The target is an IS110 family transposase from Lachnospiraceae.

Target sequence: MIIVGIDVAKDKHDCFITNTDGEVLFKSFSFTNKLDGFDELYQKIESVMEDSSKVKVGLEATGHYSYNLLGYLLDKGLPTYVINPLHTNLYRKSL

Starting nanobody, numbered sequentially along the chain: DVQLVESGGGLVQPGGSLRLSCAASESGFSGHKAAWYRQGPGEQRELVAVIAVDGTTVYADSVKGRFTISRDNAKNMVYLLMSNLRPEDTAVYYCNRVLGSPWGQGTQVTVSS

Predicted starting complex, target first:
Amino acid sequence: MIIVGIDVAKDKHDCFITNTDGEVLFKSFSFTNKLDGFDELYQKIESVMEDSSKVKVGLEATGHYSYNLLGYLLDKGLPTYVINPLHTNLYRKSL
Amino acid sequence: DVQLVESGGGLVQPGGSLRLSCAASESGFSGHKAAWYRQGPGEQRELVAVIAVDGTTVYADSVKGRFTISRDNAKNMVYLLMSNLRPEDTAVYYCNRVLGSPWGQGTQVTVSS
Repeated sequence: MIIVGIDVAKDKHDCFITNTDGEVLFKSFSFTNKLDGFDELYQKIESVMEDSSKVKVGLEATGHYSYNLLGYLLDKGLPTYVINPLHTNLYRKSL
Repeated sequence: DVQLVESGGGLVQPGGSLRLSCAASESGFSGHKAAWYRQGPGEQRELVAVIAVDGTTVYADSVKGRFTISRDNAKNMVYLLMSNLRPEDTAVYYCNRVLGSPWGQGTQVTVSS
């Protein structure tokens, strides 16, 4: 199982990628809130995944800055969870 | 199951080069992505490089431009060419599939003046 944690911001996002066995796959890195940044993120995820059902993406966001990223991830077929840090609520995997 | 034997480590000066080898038993890496990992003292094991079945490579940012992963499917071998080595590259290096194989013993790389 591949775990992708994303801290969403206005102009760029911070990310890490691990597996459930405790290995660090990609240390913390940043990518822009634009298509070329999203493609960079996806290249890293694709390099370590077997298939999309073995990936979980968590977005820590409190606003609309995540909308384009969320749409991108769902178009790629990646199971994605939106987490509101203030309420710690689970959101739907898909839109 | 797959047995993995890493070799080629050693003591090298900063700026030096080493070539690591990984021998896998049985079907080895056939049909699977292959990877090199490393673990420094008191650190979590971290991914260094991945090579897909089609030869596509991805590297950790800390080694990009200095390390080269390659594979020889006929010999069931995976390699890591490390160039311009730095003291922070000091670690035990392991090869594996990206997910779900037992670890080998690893090979120690030490970069020190």

Every structure and outcome here is computed, with binding judged from a predicted interface and never measured.

What does K33E, in the binder's CDR1, do to the starting design?

Result: Computed binding goes down sharply. Lys33 packs against the target's Ser47 and hydrogen-bonds to the backbone of Glu46, Ser47 and Met49, where a helix ends. With glutamate, the binder has no reliable predicted placement. The exposed carbonyl oxygens at a helix end likely welcome a positive hydrogen-bond donor and repel a carboxylate. The starting design remains the parent, the design on which the next edit is made.

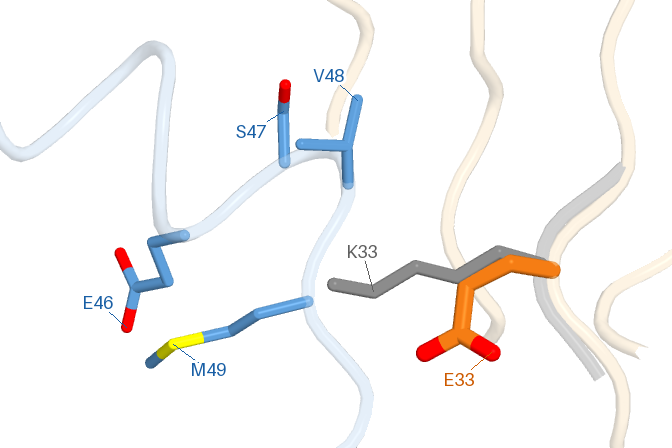
K33E overlaid on the parent's pose, with the old side chain gray, the new one orange, and target Glu46, Ser47, Val48 and Met49 blue. The close-ups each come from a single predicted structure, whose polar contacts are dashed; some don't hold up in repeat predictions, and the text doesn't count them.

How does V58T, in CDR2, compare with the parent?

Result: Predicted affinity increases. Threonine rests against the target's Phe26 and Ser47, just as valine does, so the contacts do not explain the gain. It keeps the branched shape while adding a hydroxyl, which may suit the partly polar surroundings. This candidate becomes the parent.

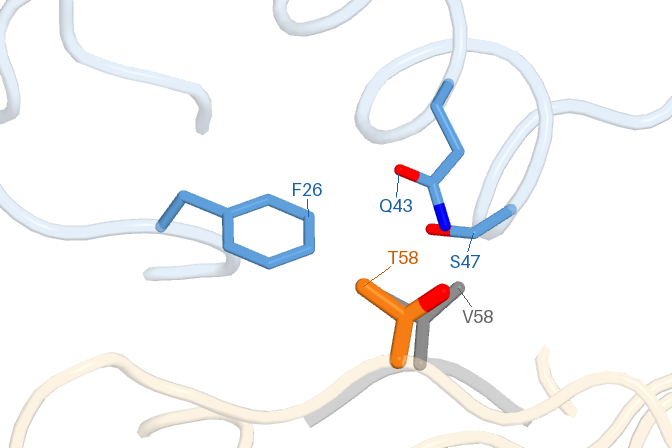
V58T with target Phe26, Gln43 and Ser47.

What follows from Y59M, next door in CDR2?

Result: The edit is predicted to be neutral. Tyrosine and methionine both only graze the target's Phe26, so the aromatic ring probably adds little to the interface. Tyr59 stays.

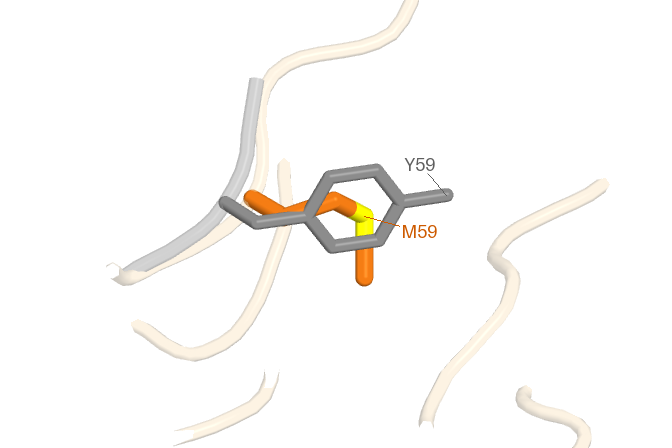
Y59M, with no target residue near enough to draw.

How does the binder respond to S101T in CDR3?

Result: Computed binding is essentially unchanged. Neither serine nor threonine makes lasting contact with the target, leaving the extra methyl group nothing obvious to do. The parent keeps Ser101.

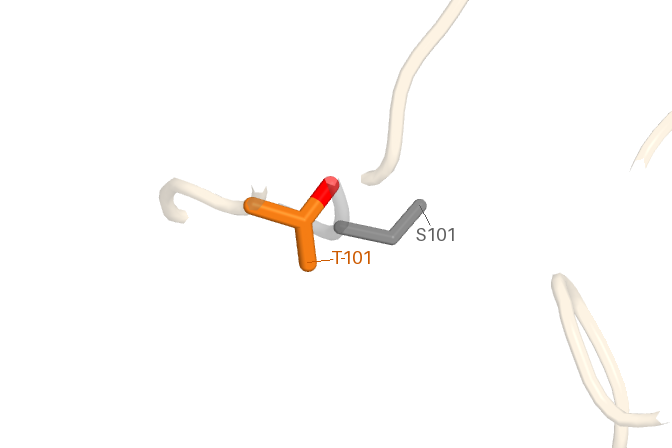
S101T, with no target residue in drawing range.

What is the effect of V98I, also in CDR3?

Result: The candidate is level with the parent by the score. Valine packs against the target's Val48, and the larger isoleucine makes the same hydrophobic contact without gaining a partner. The edit is not kept.

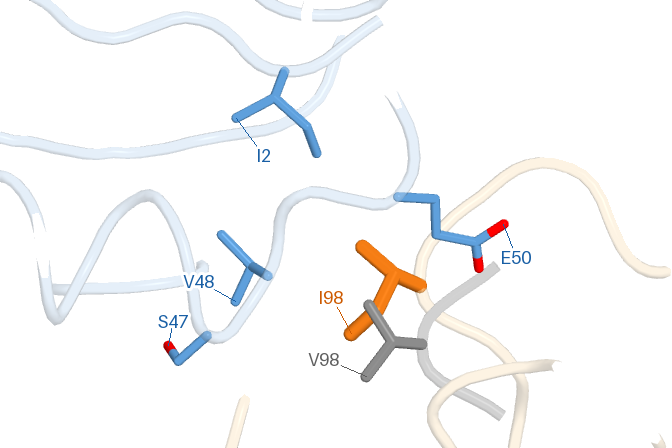
V98I with target Ile2, Ser47, Val48 and Glu50.

What happens with V50T in CDR2?

Result: The modelled interface deteriorates severely. The binder's Val50 lies against the target's Ser47, whereas the threonine candidate cannot be placed with confidence. The two side chains are nearly the same shape, which suggests that a polar group is costly here. Val50 stays.

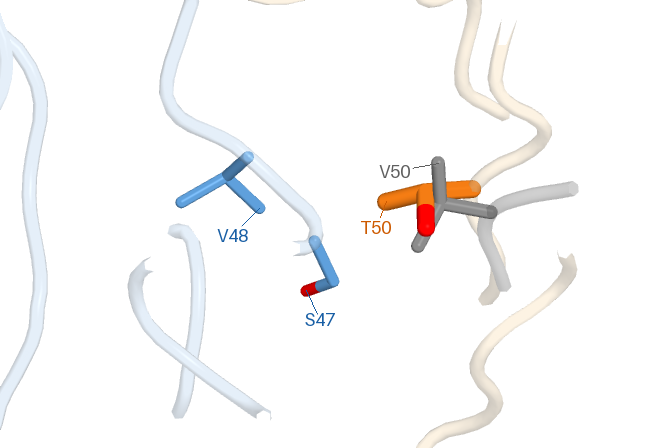
V50T with target Ser47 and Val48.

And V50G, at the same position?

Result: Predicted affinity decreases steeply. Glycine removes the side chain that meets the target's Ser47, and no dependable pose emerges. A gap in the packing or a looser backbone could be responsible. The parent is retained.

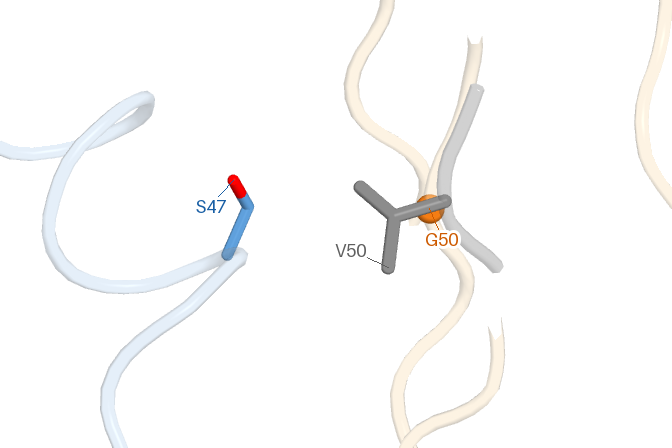
V50G with target Ser47.

How does K33A fare in CDR1?

Result: It is far inferior by the score. In the current parent, Lys33 hydrogen-bonds to the target backbone at Glu46 and Met49 and leans on Ser47. Alanine is too short to replace it, and the binder's placement becomes uncertain. Since alanine is uncharged, losing lysine appears harmful even without glutamate's repulsion. Lys33 stays.

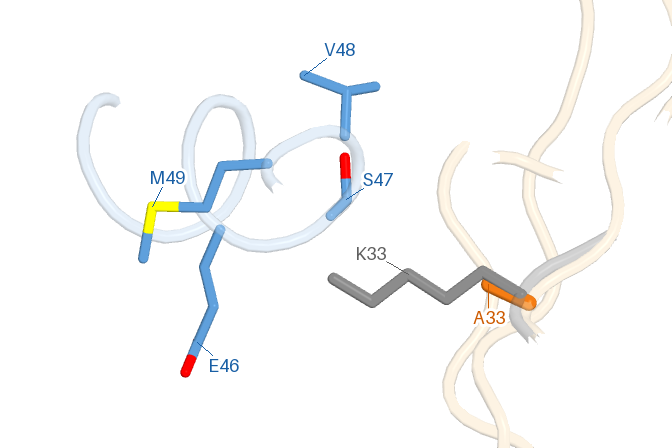
K33A overlaid on the parent's pose, with target Glu46, Ser47, Val48 and Met49.

What does V98T do in CDR3?

Result: Computed binding holds about steady. Threonine preserves valine's packing on the target's Val48 and adds a hydrogen bond to that residue's backbone. The bond may only repay the cost of taking a hydroxyl out of water. The parent keeps Val98.

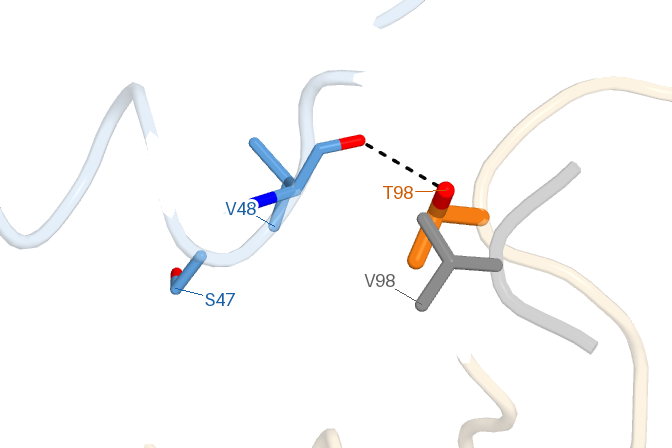
V98T with target Ser47 and Val48.

Where does S30I, in CDR1, leave the design?

Result: Predicted affinity stays much the same. Serine has no persistent target partner, and the bulkier, hydrophobic isoleucine finds none either. The edit is set aside.

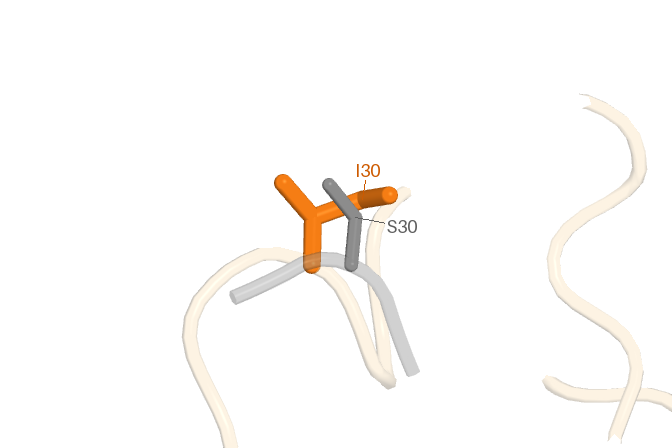
S30I, with no target residue close enough to show.

What comes of V50Q in CDR2?

Result: The edit is predicted to be strongly deleterious. A long, polar side chain replaces the compact valine beside the target's Ser47, and the model no longer settles on a trustworthy pose. As with threonine, polarity may be the trouble, perhaps compounded by size. The parent is unchanged.

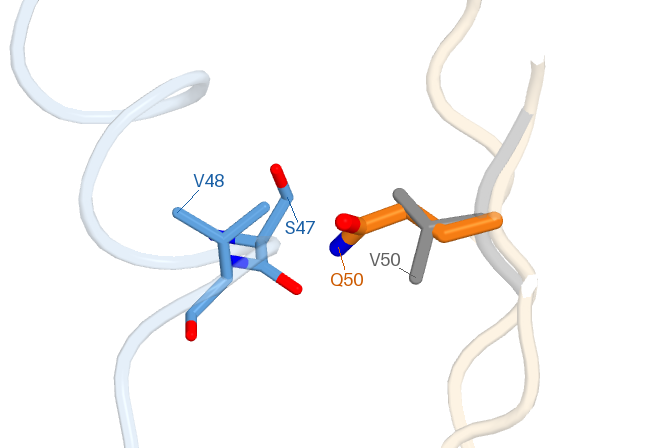
V50Q overlaid on the parent's pose, with target Ser47 and Val48.

How does T58I, in CDR2, compare?

Result: The two designs are about equal by the score. Isoleucine keeps threonine's contacts with the target's Phe26 and Ser47 and also reaches Gln43. A hydroxyl is therefore not essential here, and extra reach may be another way to improve on valine. Thr58 stays.

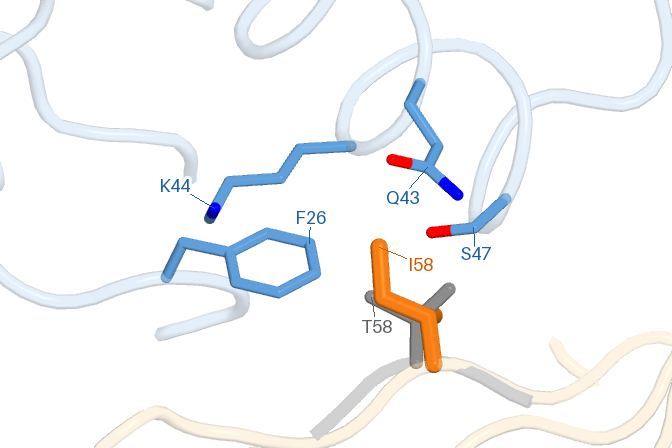
T58I with target Phe26, Gln43, Lys44 and Ser47.

What is the outcome of V50I in CDR2?

Result: Computed binding goes down. Isoleucine still meets the target's Ser47 and now touches Val48 too, so lost contact is not the explanation. Its hydrophobic character may be why it does less harm than the other replacements, while its extra carbon may crowd a space that valine already fills. Val50 is retained.

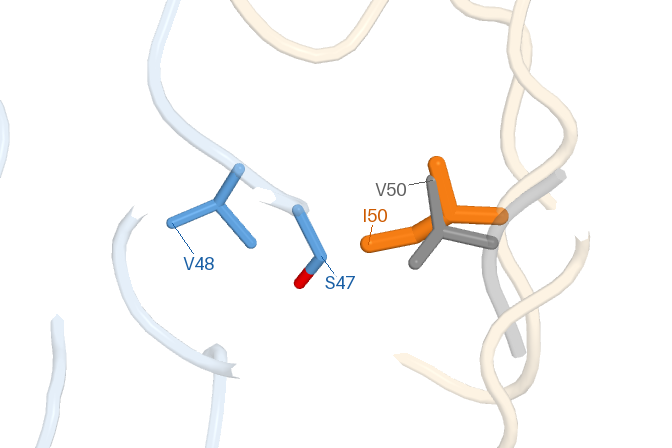
V50I with target Ser47 and Val48.

How does the binder respond to K33Y in CDR1?

Result: Predicted affinity decreases greatly. Lysine's hydrogen bonds to the target backbone at Glu46 and Met49 give way to an unresolved binding pose. Tyrosine can donate a hydrogen bond, but its rigid, uncharged ring is probably a poor substitute for a flexible chain with a positive tip. The parent stands.

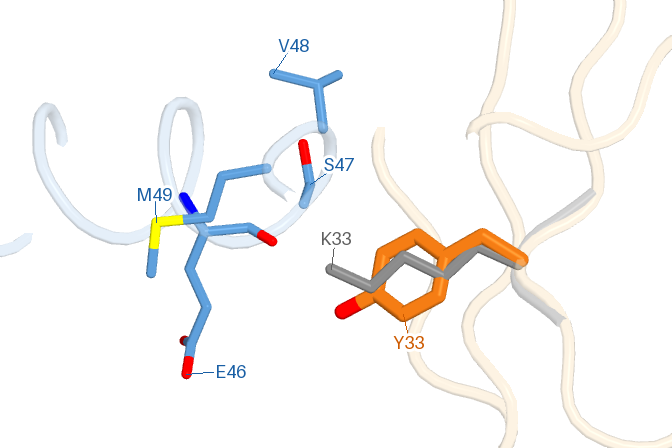
K33Y overlaid on the parent's pose, with target Glu46, Ser47, Val48 and Met49.

And K33Q, at the same position?

Result: The modelled interface deteriorates sharply, with no convincing placement on the target. Glutamine is flexible and can donate hydrogen bonds, yet it is shorter than lysine and neutral. All the replacements tried suggest that holding the target backbone at Glu46 and Met49 takes lysine's charge, its reach, or both. Lys33 stays.

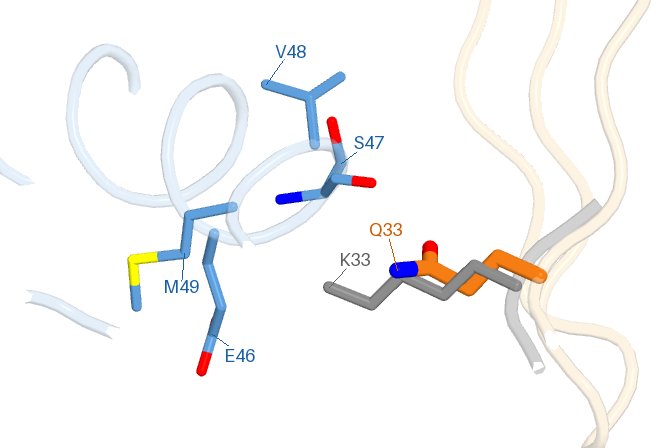
K33Q with target Glu46, Ser47, Val48 and Met49.

What does L99S do in CDR3?

Result: The edit is predicted to be beneficial. Leucine and serine both pack against the target's Glu50, so the contacts alone do not account for the difference. A small polar side chain may be a better neighbor for this charged loop residue than a bulky hydrophobic one. This candidate becomes the parent.

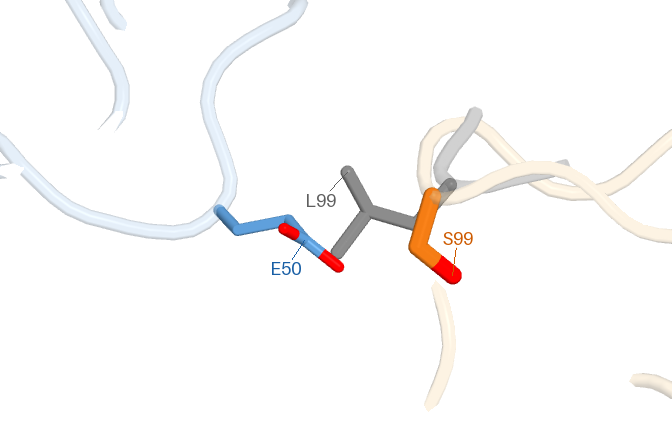
L99S with target Glu50.

The best design carries V58T and L99S. Its computed binding is far above that of the starting design, though confidence in the modelled interface is only moderate.

Final sequence: DVQLVESGGGLVQPGGSLRLSCAASESGFSGHKAAWYRQGPGEQRELVAVIAVDGTTTYADSVKGRFTISRDNAKNMVYLLMSNLRPEDTAVYYCNRVSGSPWGQGTQVTVSS

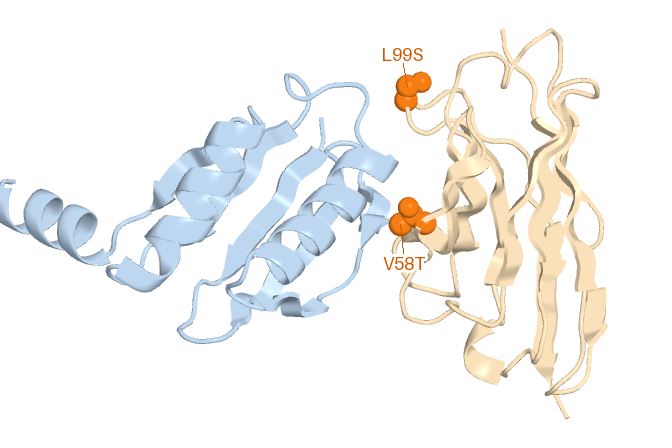
The final complex, with the target pale blue, the binder pale orange and the side chains that differ from the start as orange spheres.

Much of the modelled interface comes from binder framework residues that no candidate tests. Arg45 and Leu47 form backbone hydrogen bonds with Val24 in a target strand, and Leu47 also packs on Leu25 and Phe26. Tyr37, Arg45 and Trp103 lie against the target's Glu23, while Gln44 hydrogen-bonds to the backbone of Gly22. The binder's Glu46 forms a salt bridge with the target's Lys27, and its Lys64 sits near the like-charged target Lys44.

On this foundation, the predictions favor lysine at binder position 33 to engage the end of the target helix, and a compact, hydrophobic valine at 50 against Ser47. At 58 they favor threonine, which in the final model also hydrogen-bonds to the target's Gln43, with isoleucine doing about as well. At 99 they prefer small, polar serine to leucine beside the target's Glu50. Position 98 accepts valine, isoleucine or threonine, and the edits tried at 30, 59 and 101 make little difference. The predictions argue most against replacing Lys33 or making position 50 polar, smaller or larger.